Scientist: The target is a PaaI family thioesterase from a Gammaproteobacteria bacterium.

Target sequence: MKDYAPAGSGENAVAVVFDKDSGVQQNLGYGIEVFGARGSCITLEVADIHLNRQGIVHGGILSLLLDVAMGYACSGKFSDDAQTPAITLSMSTSYLASVGSGKVIATGRVTGGGYKILFAEAVLTAESGVVIATSSGTMKRGG

Starting minibinder: SRGKATPADIANLRELFDLAGRSDDVVEDKRLSNAEVRASLRSILREVKAVKERMPPWLRPIADRIIARIERDIRARS

A model of the two together, with the target as the first chain:
């Protein structure tokens, strides 16, 4: 019954988009994992550079993580290697709770659309399970 | 560290997202009756719950959201 997972196998690995051309990703330190057309997972360990004066993560950082989650979910839908860019046309964010430390996770998924335009949503969750913020948006196929 | 996922975490997340996609495929399959859709979704839901049990607590919220989505889809066919 128990599966032995191969050590270091890359054949089923998530397509990790960690492009050195993306200065915001490198400076803010979030990780990106794309699971083909099924969705995306963006992870961040909260650090002082993400916080406002009150010690909670800036709303702009929350919106950025949600935007990245939606964009990469769309990229995974656009192409098997998730290399087709997604351009945000619009997004709407609801801020539901604050977070000041620990890990946060944004998950993105495509909710509809066609070849040129996709609709997506994302949810940002604290490791406690609290929903911090949600977004929906419209993404254009780039490139 | 930026919370890098272990190989086991990646495998569980991949399975979880595959199950979520299978639930979407079932919902969209016009060949299935409502009863067949509900039965398939309940089977997928059991698998999602099993994956959740293998996940560390900090990743379990992802599974919980998928569970809630599948439960809504089941109710929509009632």

All structures and binding outcomes here are computed predictions, not measurements.

What does the binder mutation A5P do?

Colleague: Predicted affinity rises sharply. In the binder's opening loop, alanine only grazes target E33, whereas proline rests against target T43. Its ring may both fill space against that strand and stiffen the loop. A5P is carried forward.

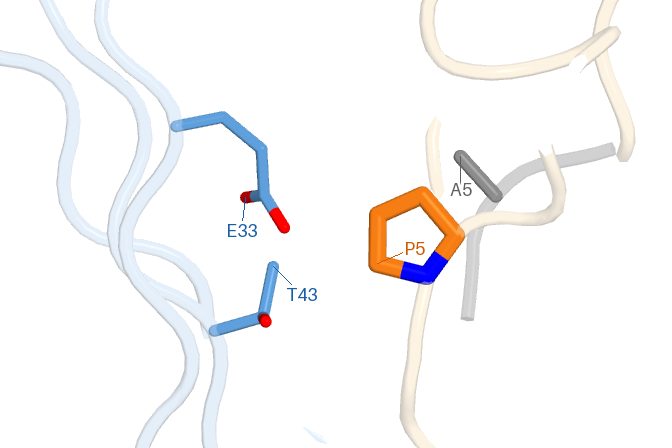
A5P near target E33 and T43, with the old side chain gray, the new one orange and target residues blue. In every panel, a dashed line is a polar contact in that particular model; some don't hold up in repeat predictions, and the text doesn't count them.

Scientist: On top of that, what about K4T/A11T/R14Y/L59V?

Colleague: The modelled interaction gets much weaker, and the set is dropped. Beforehand, binder R14 lies against target F35, binder K4 and L59 brush target D19 and I105 respectively, and binder A11 has no stable partner. The variant cannot be placed reliably, so its contacts cannot tell us which mutation is responsible.

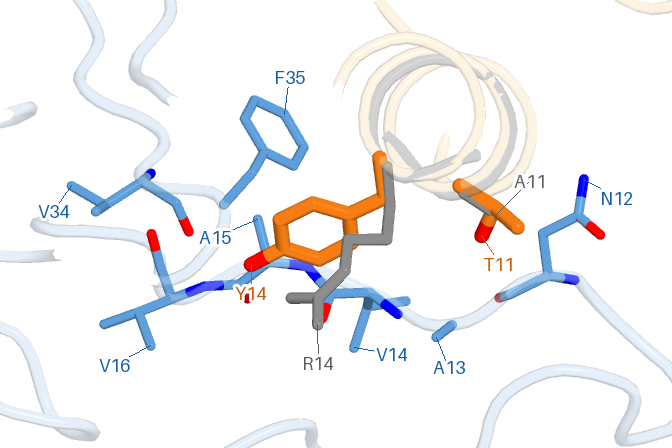
R14Y and A11T laid onto the earlier design's pose, near target N12, V14 and F35.

Scientist: How does K4R/I10R fare?

Colleague: It is predicted to be helpful, and both mutations stay. Binder R4 replaces a faint contact with target D19 by hydrogen bonds to the backbone of G29 and Y30, and lies against G31. In helix 1, I10 already touches target E33, but arginine adds a salt bridge to it and reaches V17. A long, positive side chain seems suited to an acid beside a nonpolar patch, though either mutation could supply the gain.

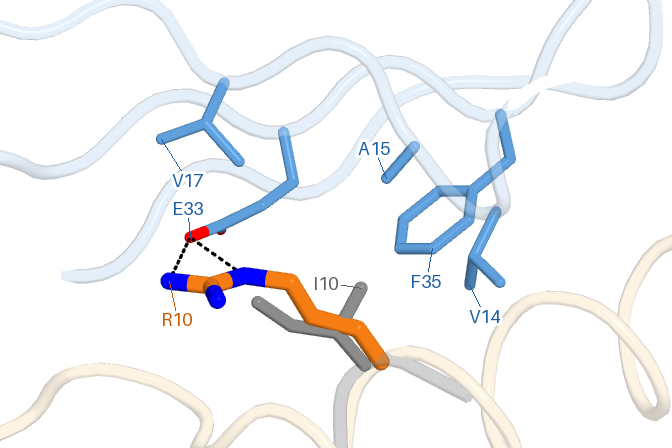
I10R beside target V17, E33 and F35.

Scientist: And R10Q/L13F, both in helix 1?

Colleague: Predicted affinity falls steeply, so neither is kept. Neutral glutamine cannot reproduce R10's salt bridge with target E33, and phenylalanine may be too bulky where L13 meets target F35. Both ideas are inferences, since the variant has no dependable bound arrangement.

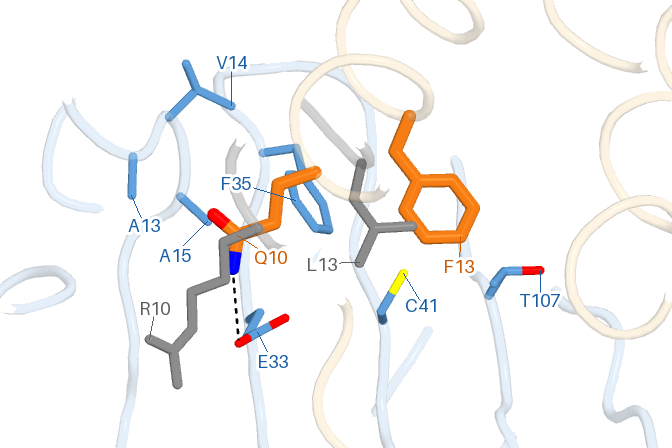
R10Q and L13F near target E33, F35 and C41.

Scientist: What happens when glycines gain side chains in G3Y/G21K?

Colleague: Predicted affinity is essentially unchanged. Binder Y3 retains the backbone hydrogen bond to target T43 and adds packing against T43 and K103, while K21 turns a glancing contact with target R38 into a fuller one with A37 and R38. The binder also shifts: its R2 engages target D19 and Y30 as its R4 lets go of G29, Y30 and G31. Gains and losses may cancel, and the pair is not adopted.

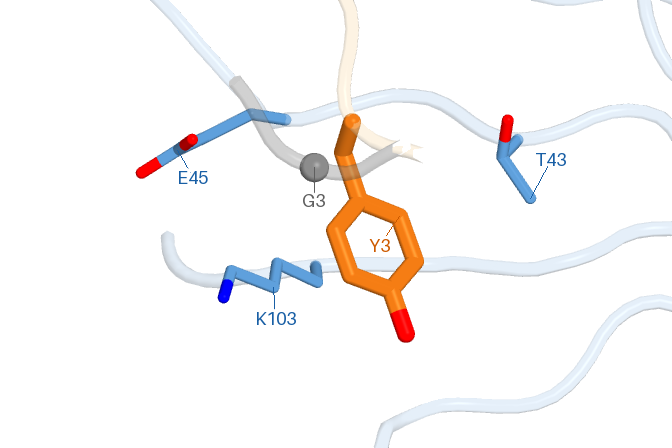
G3Y beside target T43, E45 and K103.

Scientist: The next step is R2D/R14S/F17L/R69F.

Colleague: That is expected to hurt badly, and it is discarded. Binder R14 hydrogen-bonds to the backbone of target A13 and V14 and leans on V14 and F35; serine manages only a bond to the N12 backbone. L17 still meets target F35 and R38, adding G39 and R109, but D2 and F69 find no lasting partners. The binder moves, gaining some contacts while its R4 loses hold of the target. No single mutation can be blamed.

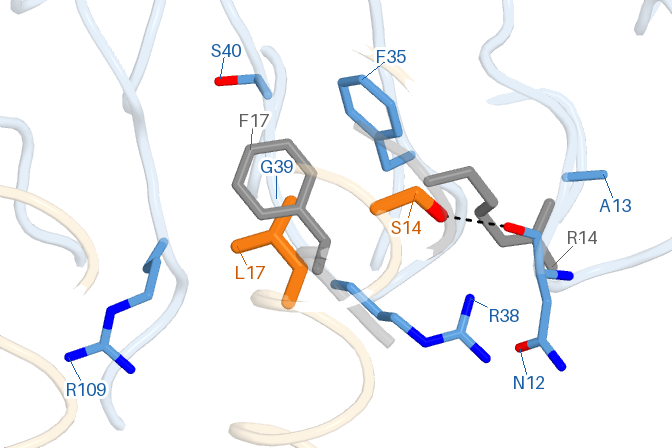
F17L and R14S near target N12, A13, F35 and R38.

Scientist: What about W58Q/P61A in helix 3?

Colleague: The modelled interaction weakens greatly, so both original residues stay. Binder W58 spreads across target T43, K103, I105 and E127, while glutamine reaches only I105 and E127. Binder I62 also slips off I105. Because alanine preserves proline's contact with target G129, losing the broad indole ring is the likelier cause.

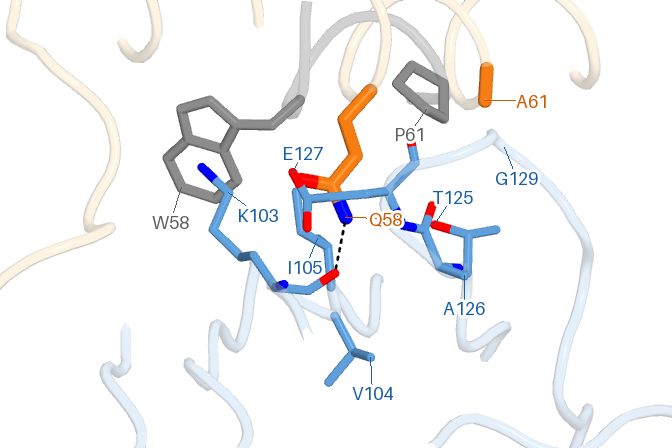
W58Q and P61A near target K103, I105, E127 and G129.

Scientist: Where does R2N/R14A/A20W/R54K lead?

Colleague: Predicted affinity rises, making this the best design so far. In helix 1, W20 reaches target R109, where alanine had no partner; an aromatic face can lie well against arginine. A14 gives up the backbone hydrogen bonds but sits against target A13 and F35, and binder F17 gains contact with target G39, S40 and C41. Perhaps the helix settles more snugly. N2 skims target E45 just as arginine does, and position 54 stays off the interface, so R14A and A20W are plausible contributors, though neither is tested alone.

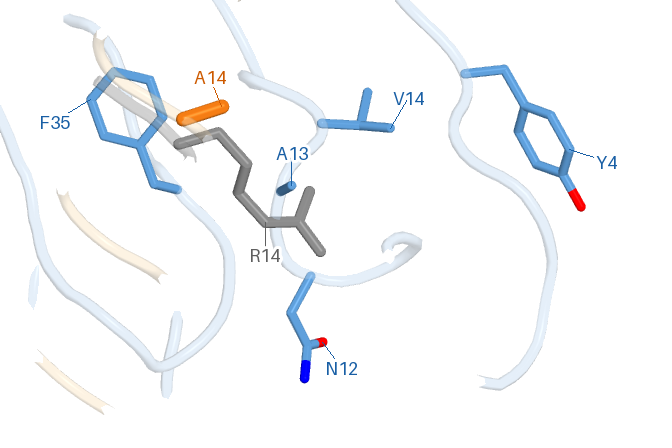
R14A beside target A13, V14 and F35.

Scientist: From there, what does I62V/R69D do?

Colleague: It is predicted to be harmful and is left behind. Binder R69 sits near the similarly charged target R109, and aspartate converts that into a salt bridge. However, the shorter V62 keeps target I105 but loses T107. Binder R65 trades its hydrogen bond to T107 for a salt bridge with target E121, and binder D25 loses its bridge to target R38. These losses apparently outweigh the improved charge pairing.

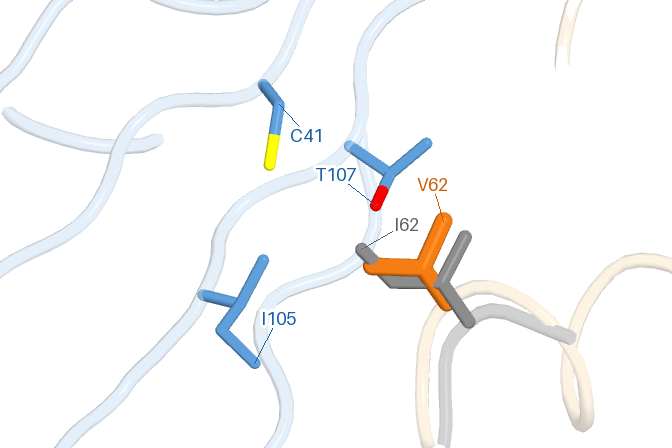
I62V near target C41, I105 and T107.

Scientist: And A11V/I66M?

Colleague: The modelled interaction is about as strong as before. Binder V11 just reaches target V14, and binder A14 exchanges target A13 for V14. Position 66 has no regular target contact with either side chain. Little is added overall, and the best design so far stands.

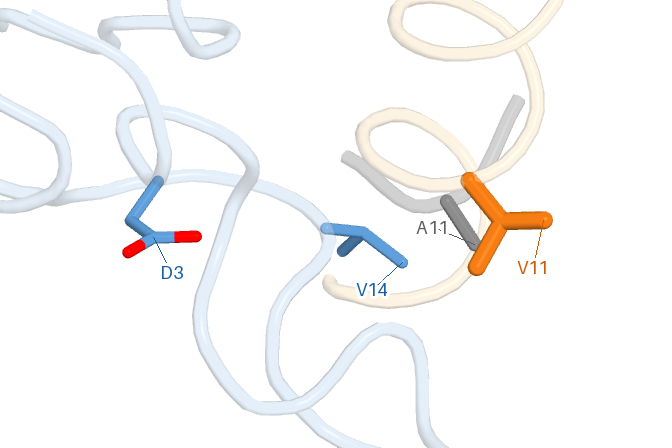
A11V near target D3 and V14.

Scientist: How about P61V alone?

Colleague: It is predicted to be harmless, but brings no gain and is not kept. Valine meets target loop residues E127 and G129 just as proline does, although binder A14 loses contact with target A13. The proline ring seems dispensable, which supports suspecting W58Q in the earlier pair.

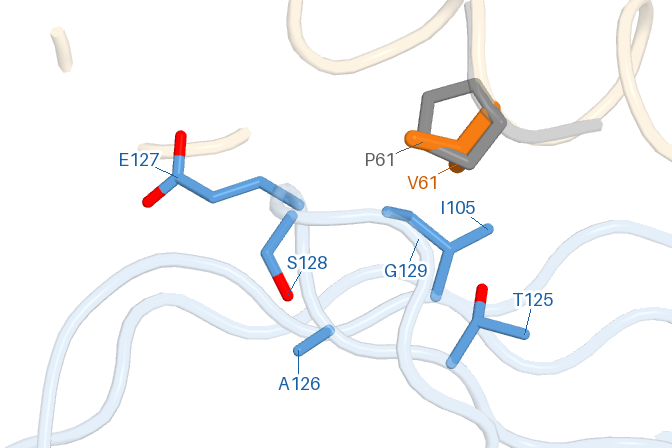
P61V beside target E127, S128 and G129.

Scientist: What comes of R10D/A11M/F17M/D18N?

Colleague: Predicted affinity drops a long way, and the set is rejected. Binder D10 puts a negative charge beside target E33, replacing a salt bridge, and no longer reaches V17. M17 retains target F35, R38 and G39 but loses S40, C41 and T107. N18 makes a hydrogen bond to target R38 where aspartate makes a salt bridge, and M11 stays out of contact. Poorer charge matching and thinner packing probably both contribute.

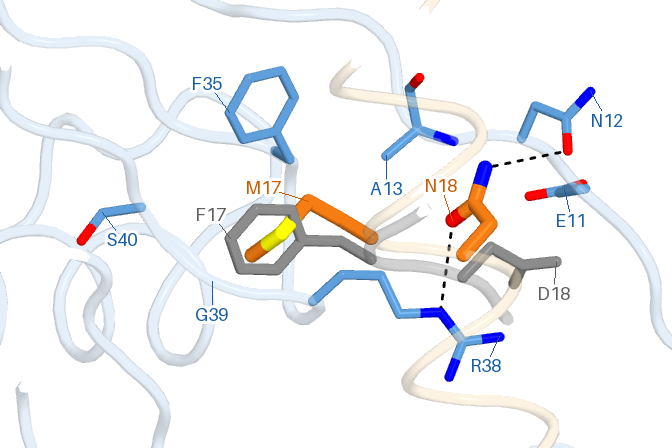
F17M and D18N near target F35, R38, G39 and S40.

Scientist: Then R4L/L13I/F17Q/R65E?

Colleague: These are expected to hurt severely, and none is retained. No trustworthy complex emerges, so only the old contacts offer clues. Leucine cannot supply R4's salt bridge to target D19 or a side-chain hydrogen bond to Y30. Glutamine removes the ring at binder position 17, isoleucine reshapes position 13 beside target F35, and R65E reverses a charge next to target T107 and V123.

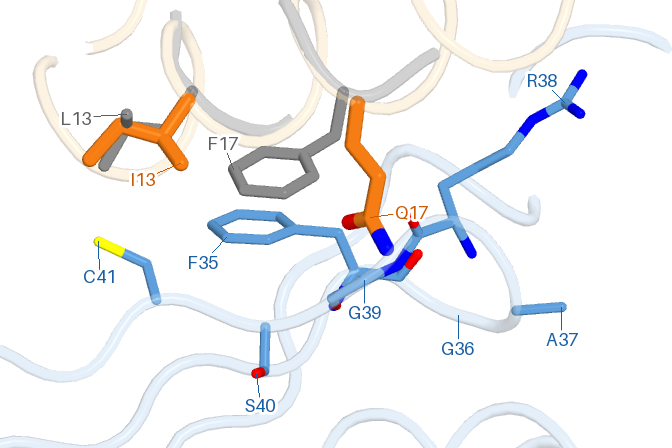
F17Q and L13I laid onto the earlier design's pose, near target F35, R38 and C41.

Scientist: What is the prediction for P5T/F17T/R22E/I62V?

Colleague: A far weaker interaction, so the design stays as it is. The mutations remove the proline against target E33 and T43, the aromatic ring between F35 and T107, and part of the side chain covering I105 and T107. Binder R22 is only in fleeting contact with target R38. Lost packing is a reasonable guess, but the variant's placement is too uncertain to confirm it.

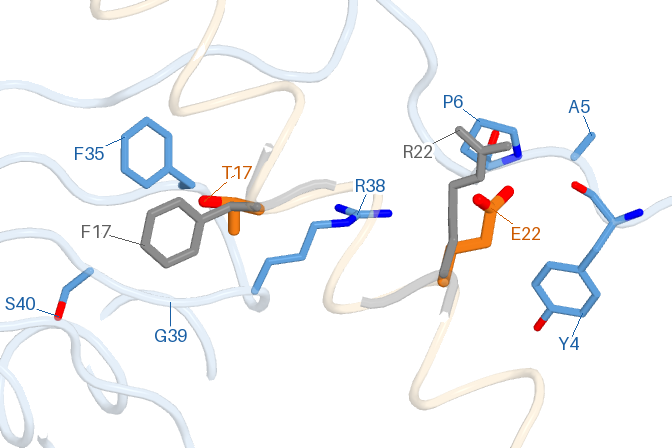
F17T and R22E near target F35, R38 and G39.

Scientist: And I44L/D64G?

Colleague: Predicted affinity holds level. Neither position 44 in helix 2 nor position 64 in helix 3 engages the target, before or after. Binder R65 picks up target T125 without evident benefit, and the pair is set aside.

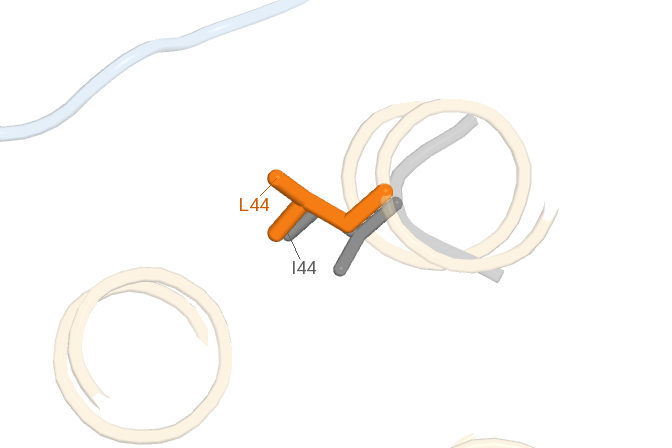
I44L, with no target residue close enough to be drawn.

Scientist: What does N12H do in helix 1?

Colleague: It is expected neither to help nor to hurt. Although its binder neighbour L13 touches the target, neither asparagine nor histidine here does so consistently, which probably explains the indifference. Asparagine stays.

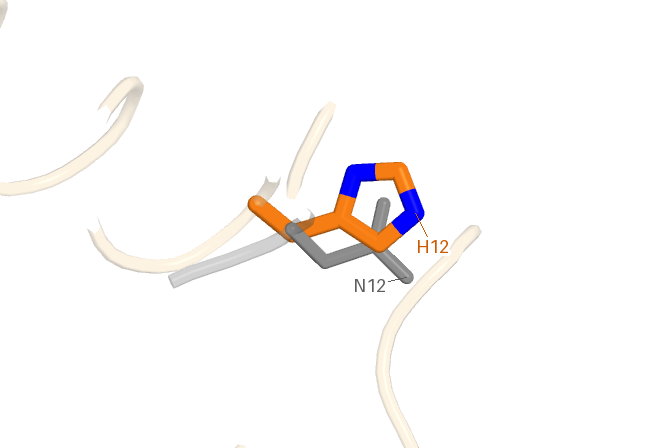
N12H in the binder, with no target residue near enough to show.

Scientist: And R46A in helix 2?

Colleague: This step is predicted to be harmless, with no advantage to carry forward. Neither side chain has a persistent target partner, so this positive charge appears unimportant to the interface.

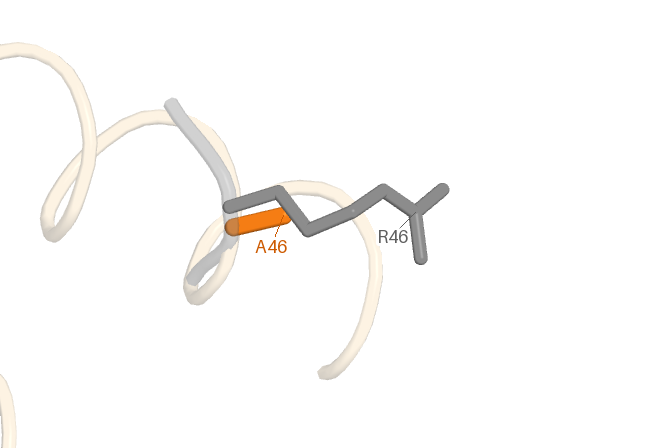
R46A, with no target residue within drawing distance.

Scientist: How does G3N/F17L/I62M/R69K turn out?

Colleague: The modelled interaction becomes much weaker, and the mutations are dropped. Binder L17 holds only target F35 and R38, and M62 exchanges target I105 for C41 while keeping T107. N3 merely brushes target K103, and K69 no longer sits by target R109. Despite some new contacts elsewhere, binder W58 loses target I105, D25 loses its bridge to R38, and R4 loses its bond to Y30. Even chemically similar replacements seem able, together, to disturb the fit widely.

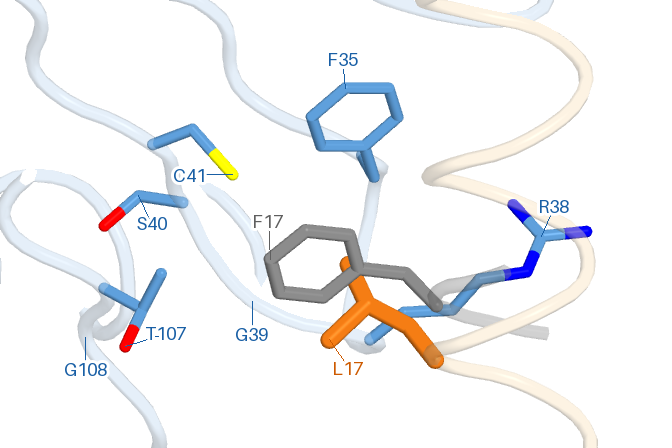
F17L beside target F35, R38, C41 and T107.

Scientist: What about F17M/W20A?

Colleague: Predicted affinity falls, so both aromatic residues stay. Methionine keeps only target F35 from the broad patch that phenylalanine covers, and alanine cannot reach target R109 as tryptophan does. Flat rings seem to cover this surface better, though their separate contributions are unresolved.

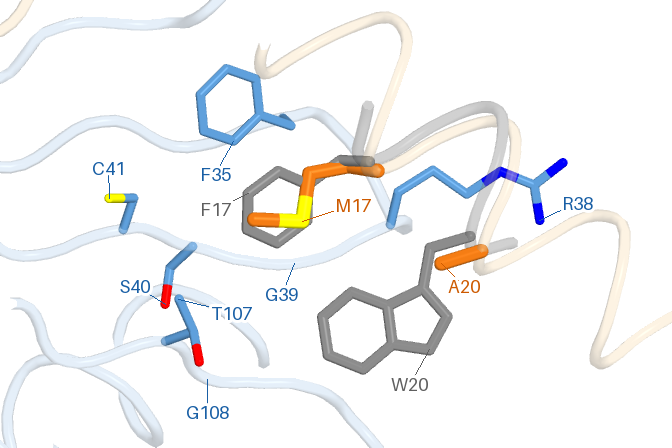
F17M and W20A near target F35, R38, C41 and T107.

Scientist: Which design is best overall?

Colleague: The one carrying R2N/K4R/A5P/I10R/R14A/A20W/R54K. Its predicted binding is far stronger than the starting design's, and its interface is modelled with confidence.

Final sequence: SNGRPTPADRANLAELFDLWGRSDDVVEDKRLSNAEVRASLRSILREVKAVKEKMPPWLRPIADRIIARIERDIRARS

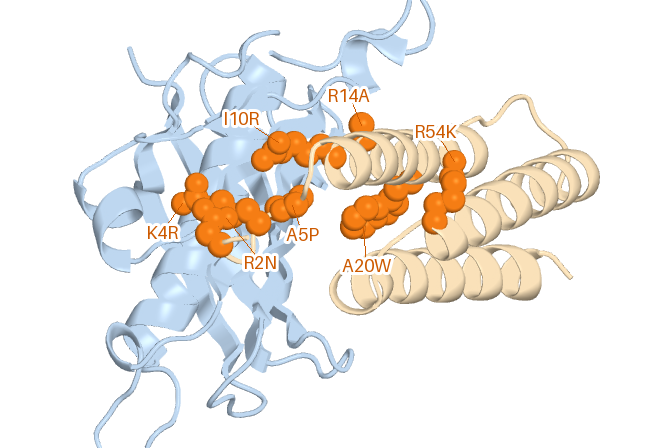
The whole final complex, with the target pale blue, the binder pale orange and side chains that differ from the start as orange spheres.

Scientist: So what does this target want from a binder?

Colleague: The predictions favor close packing across its strands, bordered by complementary charges. In the binder's opening loop, they favor proline at 5 against target E33 and T43, the only gain traced to a single mutation. Arginines at 4 and 10, favored as a pair, meet target D19 and E33.

Along helix 1, they favor L13 and a small A14 beside target F35, phenylalanine at 17 spanning target F35, R38 through C41, and T107, and tryptophan at 20 against target R109. Every variant replacing F17 fares worse, although each carries other mutations too. Acidic binder residues complete this region, with D18 and D25 pairing with target R38 and D24 with R109. In helix 3, the favored arrangement has the broad W58 and branched I62 over target I105, with R65 hydrogen-bonded to target T107.

The predictions argue against smaller or more flexible side chains at binder positions 17, 58 and 62, and against an acid at 10 facing target E33, though that evidence comes from combined mutations. They also suggest that a new salt bridge may not repay lost packing, and that mutations away from the interface, such as those at 12, 44, 46 and 64, offer little.